Mutations in a nanobody designed against a Motilimonas isomerase

The target was 5-carboxymethyl-2-hydroxymuconate Delta-isomerase from Motilimonas.

Target sequence: MPHLVLDFSEDLASTHDIPALLNAIHNTARDTGLFTPSAIKSRAKPYPFYRIGDMNESAKFLHLTVFLLKGRTDKEKYQFSQLMCRTLSELIDIPGSISVDVRDLDEEVYSKRLP

Starting nanobody, numbered sequentially: EVQLQASGGGLVQAGGSLRLSCAASGRISSFGVMAWFRQAPGKEREFVTAIHWRNGRTSYTDSVKGRFTISRDNAKNTVYLEMNSLKPEDTAVYYCATLFFAPDESDLSEDDFSYWGQGTQVTVSS

All structures and binding outcomes described here were predicted by a model, and none was measured in an experiment.

The first variant changed the binder's arginine 27 to histidine and alanine 102 to glycine, and the model judged it less likely to bind than the starting design. The mutations shortened a basic side chain in the CDR1 loop and removed a methyl group in CDR3. Neither design could be placed reliably on the target, so no contact explained the difference. The starting design remained the template, the best design so far and the parent of the next variant.

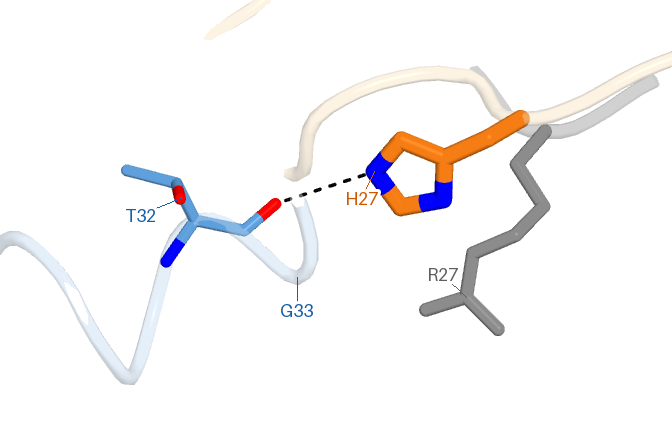
Arginine 27 (gray) to histidine (orange) beside target Thr32 and Gly33 (blue), with the old binder laid onto the new pose. Each close-up shows one of several predicted models, with close polar atoms joined by dashes; the text follows the consensus of the predictions, so the two can differ.

Changing phenylalanine 100 to leucine, phenylalanine 101 to isoleucine and aspartate 104 to arginine also made predicted binding less likely. CDR3 lost two aromatic rings and had a charge reversed, but its position on the target was still uncertain, and the effects could not be separated.

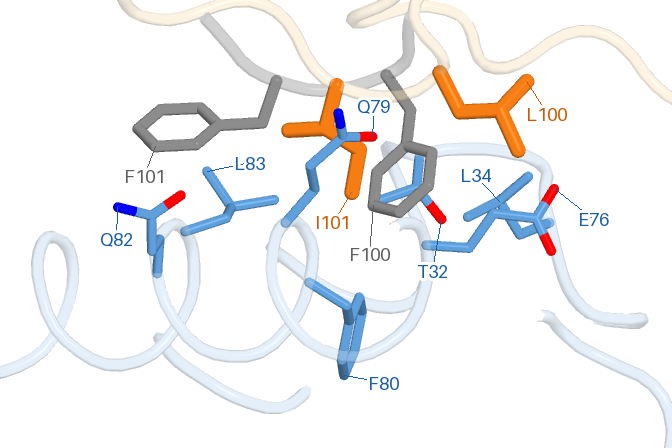
Phenylalanine 100 to leucine and phenylalanine 101 to isoleucine, with target Leu34, Gln79, Phe80 and Leu83.

A variant combining serine 30 to leucine, arginine 54 to leucine and phenylalanine 101 to leucine was less likely to bind than the template, by the model. Putting an aliphatic side chain in each of the three binding loops produced no well-defined complex.

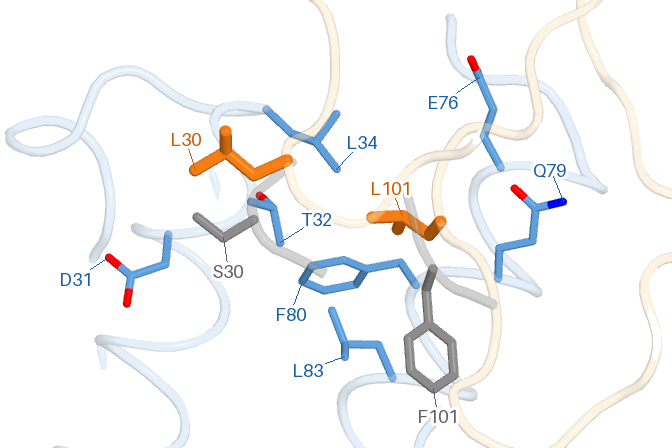
Serine 30 to leucine and phenylalanine 101 to leucine, with target Asp31, Thr32, Gln79 and Leu83.

With phenylalanine 101 to proline and aspartate 112 to leucine, the computed likelihood of binding again fell. Proline restricts the backbone and cannot donate a backbone hydrogen bond, while the leucine removed a charge. Without a trustworthy pose, the cause stayed open.

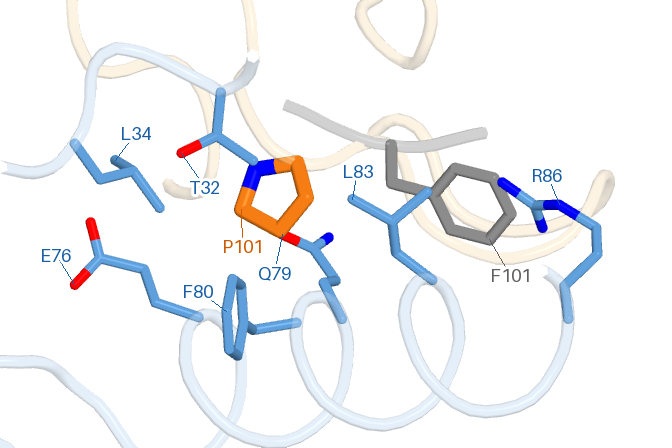
Phenylalanine 101 to proline, with target Gln79, Leu83 and Arg86.

Serine 30 to threonine, paired with phenylalanine 100 to leucine, left the nanobody less likely to bind in the model. Both mutations were conservative, one keeping a hydroxyl and the other a hydrophobic side chain, and the binder's placement remained unresolved.

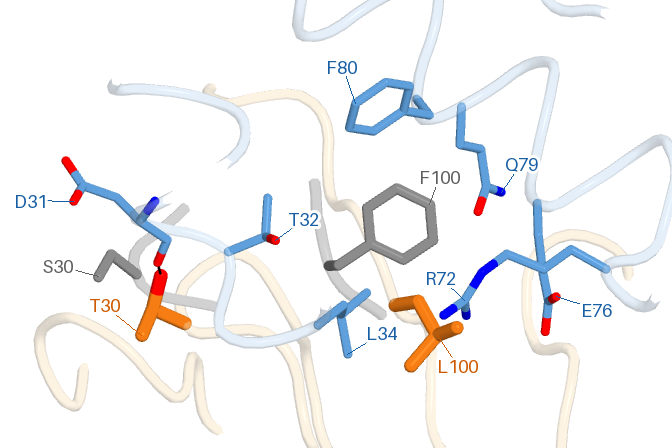
Serine 30 to threonine and phenylalanine 100 to leucine, with target Asp31, Leu34, Glu76 and Gln79.

The next variant took arginine 27 to histidine and phenylalanine 100 to tryptophan, and it too was predicted to be less likely to bind. The larger ring brought no dependable contacts in this combination, and the starting design was still the template.

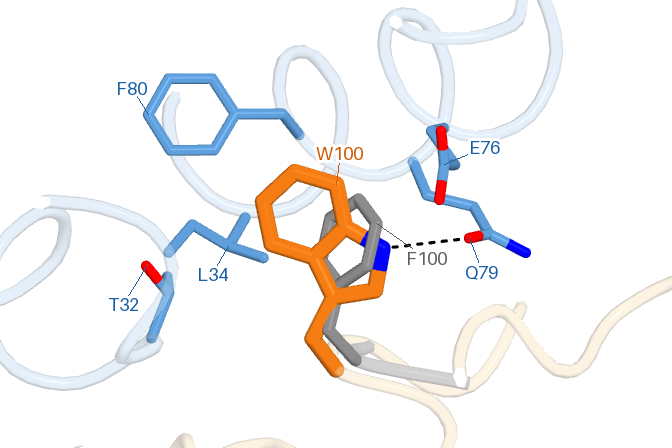
Phenylalanine 100 to tryptophan, with target Leu34, Glu76, Gln79 and Phe80.

Serine 30 to isoleucine, on its own, made the nanobody more likely to bind, by the model. A defined pose emerged in which Ile30 rested against target Asp31 and the two residues shared a hydrogen bond between their backbones. Serine has the same backbone groups, so the branched side chain may have helped by adding packing surface or by shaping CDR1. Leucine and threonine had been tried here only alongside other mutations, leaving their own merits unknown. This variant became the template.

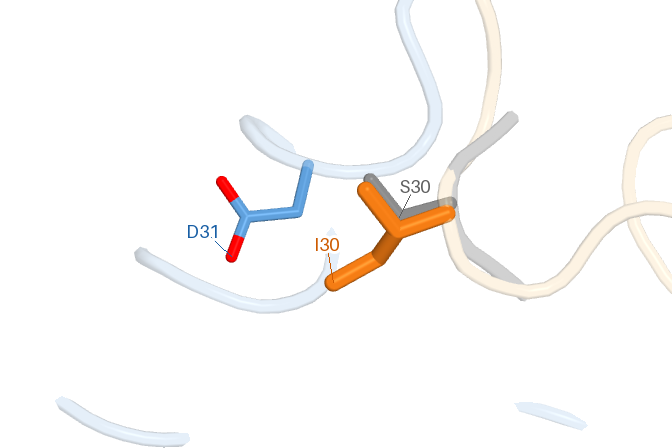
Serine 30 to isoleucine, with target Asp31.

When serine 29 to glycine, phenylalanine 31 to methionine and leucine 99 to proline were introduced together, predicted binding became far less likely. In the template, Ser29 lay against target Thr32, Leu99 grazed target Gln79, and Phe31 nestled among target Thr28, Asp31, Thr32 and Leu83, bridging two helical stretches. The variant had no reliable pose. Losing the bridging ring was a plausible cause, although glycine and proline could each have altered a loop's shape.

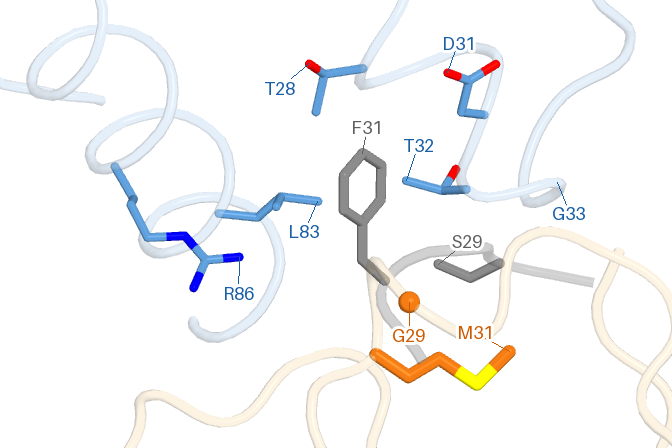
Phenylalanine 31 to methionine and serine 29 to glycine, with target Thr28, Asp31, Thr32 and Leu83.

Serine 29 to glutamate, aspartate 111 to leucine and tyrosine 115 to leucine gave a variant that the model found far less likely to bind. The binder's Asp111 and Tyr115 had only brushed target Lys75 and Glu76, respectively, whereas Ser29 had sat against target Thr32. A glutamate there may have been repelled by the target's nearby Asp31, but the new pose was too uncertain to tell. The template was kept.

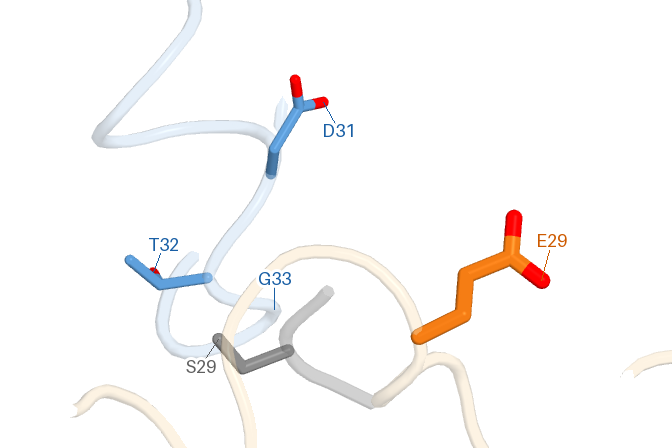
Serine 29 to glutamate near target Asp31, Thr32 and Gly33, with the variant laid onto the earlier design's pose.

Pairing phenylalanine 100 to leucine with serine 114 to leucine made the design far more likely to bind, according to the model. Phe100 had touched target Thr32, Leu34, Glu76, Gln79 and Phe80. The smaller Leu100 kept the contacts with Leu34, Glu76 and Gln79 and added a backbone hydrogen bond to Gln79. At position 114, serine's hydrogen bond to target Glu76 gave way to leucine packing against target Lys75, Glu76 and Gln79, while the binder's Tyr115 took over hydrogen bonding to Glu76.

Lysine, glutamate and glutamine have methylene groups beneath their polar tips, which probably explained how a leucine could suit so polar a patch. Neither mutation could be credited alone, and Leu100 had earlier appeared in two unfavorable combinations. Both passed into the new template.

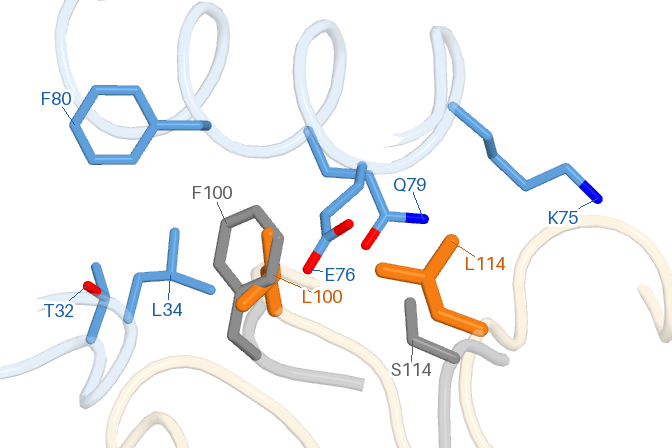
Phenylalanine 100 to leucine and serine 114 to leucine, with target Leu34, Lys75, Glu76 and Gln79.

A variant with leucine 99 to methionine, alanine 102 to valine and aspartate 112 to leucine was more likely to bind than this template, by the model. Met99 settled against target Gln79, which leucine had scarcely reached. Leu112 kept the backbone hydrogen bond that aspartate had made to the same residue, and position 102 had no lasting target contact before or after. Elsewhere, the binder gained backbone hydrogen bonds from Phe101 to target Gln79 and from Pro103 to target Arg86, and lost one from Asp111 to target Lys75. These changes at unmutated residues suggested that CDR3 had adjusted its fit along the helix. All three mutations were carried forward.

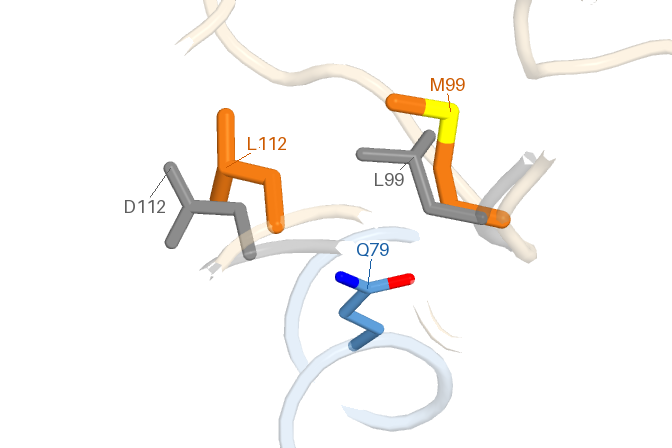
Leucine 99 to methionine and aspartate 112 to leucine, with target Gln79.

Changing leucine 100 to tyrosine, phenylalanine 101 to leucine and leucine 112 to isoleucine sharply lowered the predicted likelihood of binding. All three original residues had made backbone hydrogen bonds to target Gln79, and Phe101 had also lain across target Gln82, Leu83 and Arg86. The model could no longer place the binder with confidence. Losing the ring at 101 or disturbing the loop around the target's Gln79 might have been responsible, and the template stood.

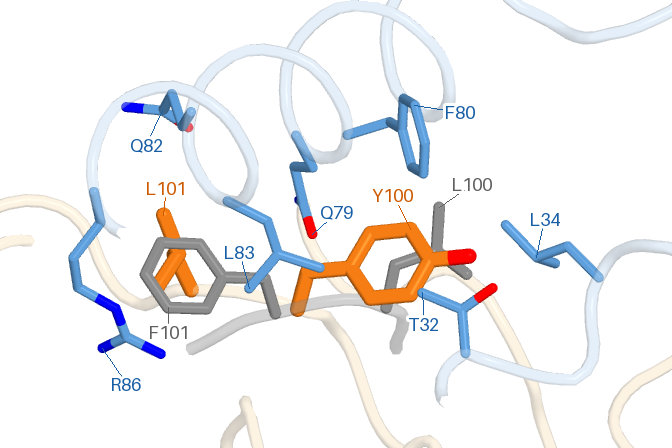
Leucine 100 to tyrosine and phenylalanine 101 to leucine, with target Leu34, Gln79, Gln82, Leu83 and Arg86.

With isoleucine 28 to threonine, phenylalanine 31 to leucine and proline 103 to glutamine, the nanobody was far less likely to bind in the model. Thr28 of the binder lost isoleucine's faint contacts, and Leu31 held none of those that phenylalanine had made across the two helices. Gln103 merely skimmed target Gln82, where proline's backbone had bonded to target Arg86.

The pose also shifted. The binder's Ser29 lost its backbone hydrogen bond with target Thr32, and its Arg27 left target Gly33 and Phe35 for a hydrogen bond to target Thr28 and a salt bridge with target Asp31. The new polar contacts evidently did not repay the losses, and the mutations were dropped.

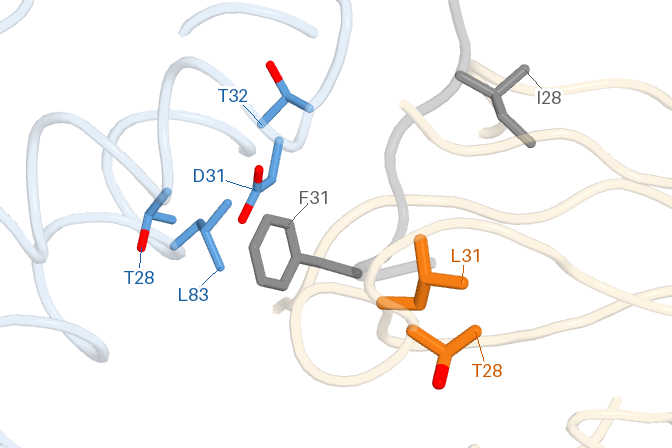
Phenylalanine 31 to leucine and isoleucine 28 to threonine, with target Thr28, Asp31, Thr32 and Leu83.

Serine 29 to threonine, phenylalanine 31 to isoleucine and tyrosine 115 to serine likewise made modelled binding far less likely. In the template, these positions had supplied the backbone hydrogen bond with target Thr32, the ring between the helices and the hydrogen bond to target Glu76. No clear pose survived, and the template was unchanged. Methionine, leucine and isoleucine at 31 had now each accompanied a large decline, suggesting that hydrophobicity could not substitute for the ring, though none was tested alone.

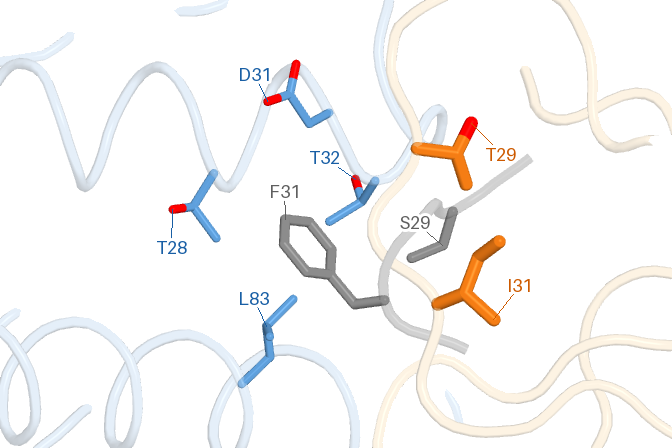
Phenylalanine 31 to isoleucine and serine 29 to threonine, with target Thr28, Asp31, Thr32 and Leu83.

The single mutation of phenylalanine 101 to valine left the design far less likely to bind, by the model. Val101 kept the backbone hydrogen bond to target Gln79 and packed against that residue and target Leu83, but lost the ring's packing against target Gln82 and Arg86. The binder's Met99 also lost its packing against Gln79, while Val102 gained a backbone hydrogen bond to Arg86. Here the decline belonged to one mutation, probably because valine was too small to cover successive turns of the helix. Phe101 stayed.

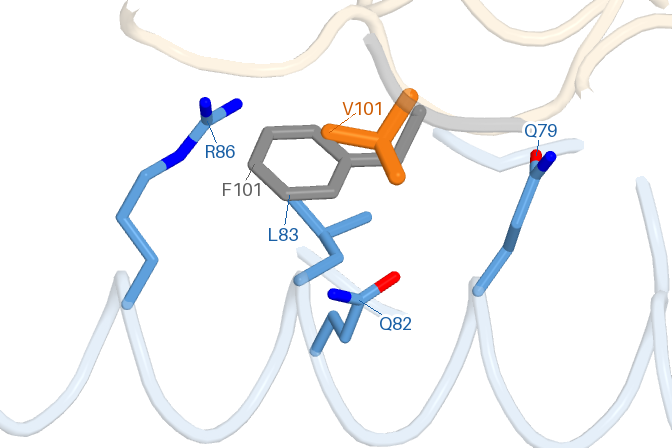
Phenylalanine 101 to valine, with target Gln79, Gln82, Leu83 and Arg86.

Aspartate 111 to asparagine, leucine 114 to arginine and tyrosine 115 to phenylalanine together caused a steep fall in the computed likelihood of binding. Asp111 had only lightly touched target Lys75, but Leu114 had covered target Lys75, Glu76 and Gln79, and Tyr115 had both leaned on and hydrogen bonded to Glu76. Arginine may have put an unwelcome positive charge near the lysine, and phenylalanine lacked the hydroxyl to bond with the glutamate. With no dependable pose, both ideas remained inferences. None of the mutations was kept.

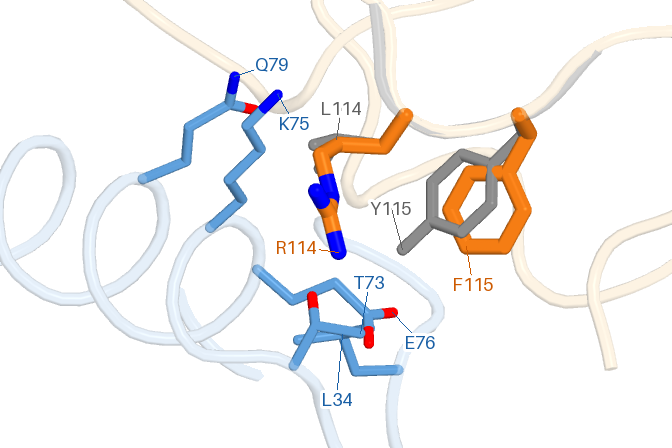
Leucine 114 to arginine and tyrosine 115 to phenylalanine near target Lys75, Glu76 and Gln79, with the variant laid onto the earlier design's pose.

A variant carrying phenylalanine 101 to isoleucine, proline 103 to phenylalanine and leucine 112 to glutamate was less likely to bind than the template, by the model. Ile101 touched target Gln79, Leu83 and Arg86 but not Gln82, which the binder's Phe103 now covered. Glu112 preserved the backbone hydrogen bond to target Gln79, and Leu100 gained contact with target Phe80. However, the backbone hydrogen bonds from positions 101 and 103 disappeared, as did Met99's packing. The new ring may have partly replaced the old one, which would fit a milder decline than with valine.

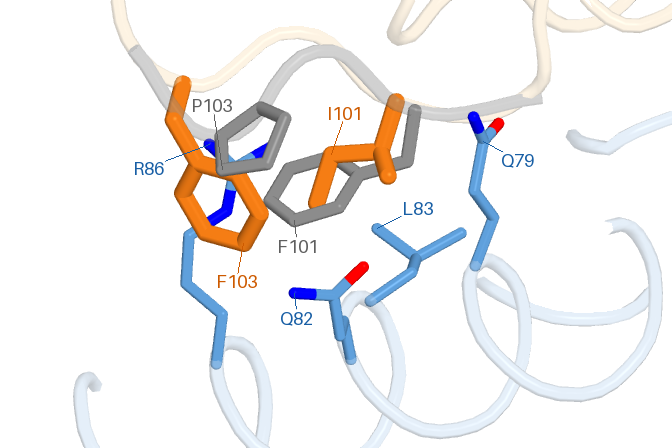
Phenylalanine 101 to isoleucine and proline 103 to phenylalanine, with target Gln79, Gln82, Leu83 and Arg86.

The best design overall was therefore the template carrying serine 30 to isoleucine, leucine 99 to methionine, phenylalanine 100 to leucine, alanine 102 to valine, aspartate 112 to leucine and serine 114 to leucine. The model was confident of its interface and found it far more likely to bind than the starting design.

Final sequence: EVQLQASGGGLVQAGGSLRLSCAASGRISIFGVMAWFRQAPGKEREFVTAIHWRNGRTSYTDSVKGRFTISRDNAKNTVYLEMNSLKPEDTAVYYCATMLFVPDESDLSEDLFLYWGQGTQVTVSS

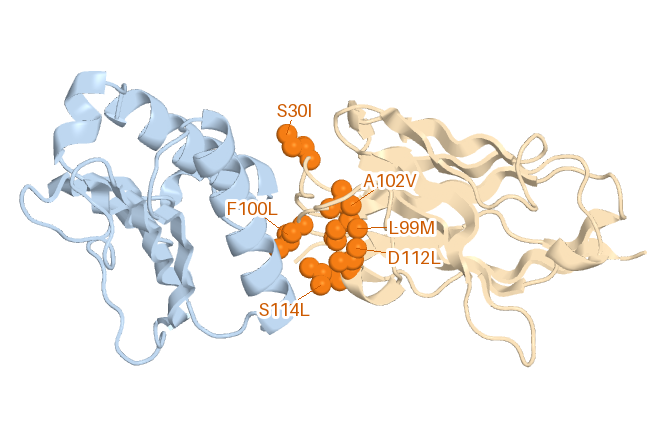
The whole final complex, with the target pale blue, the binder pale orange and the side chains that differ from the start as orange spheres.

The predictions favored a binder that covered two helical stretches of the target with hydrophobic side chains and backbone hydrogen bonds. In CDR1, this meant isoleucine at 30 against target Asp31 and phenylalanine at 31 reaching from target Thr28, Asp31 and Thr32 to Leu83. The binder's small Ser29 bonded with target Thr32, and its long Arg27 reached the backbone of target Phe35.

In CDR3, the best-supported preference was for phenylalanine at 101, across target Gln82, Leu83 and Arg86. The favored combinations also put methionine at 99 and leucines at 100 and 114 around target Gln79, with a tyrosine at 115 to hydrogen bond to target Glu76. The binder's backbone engaged target Gln79 from positions 100, 101 and 112, and target Arg86 from Pro103.

The predictions argued against shrinking the side chain at 101. Less certainly, since the mutations came in groups, they disfavored replacing the ring at 31 or the serine at 29, putting a positive charge at 114, or giving up the proline at 103 or the tyrosine at 115.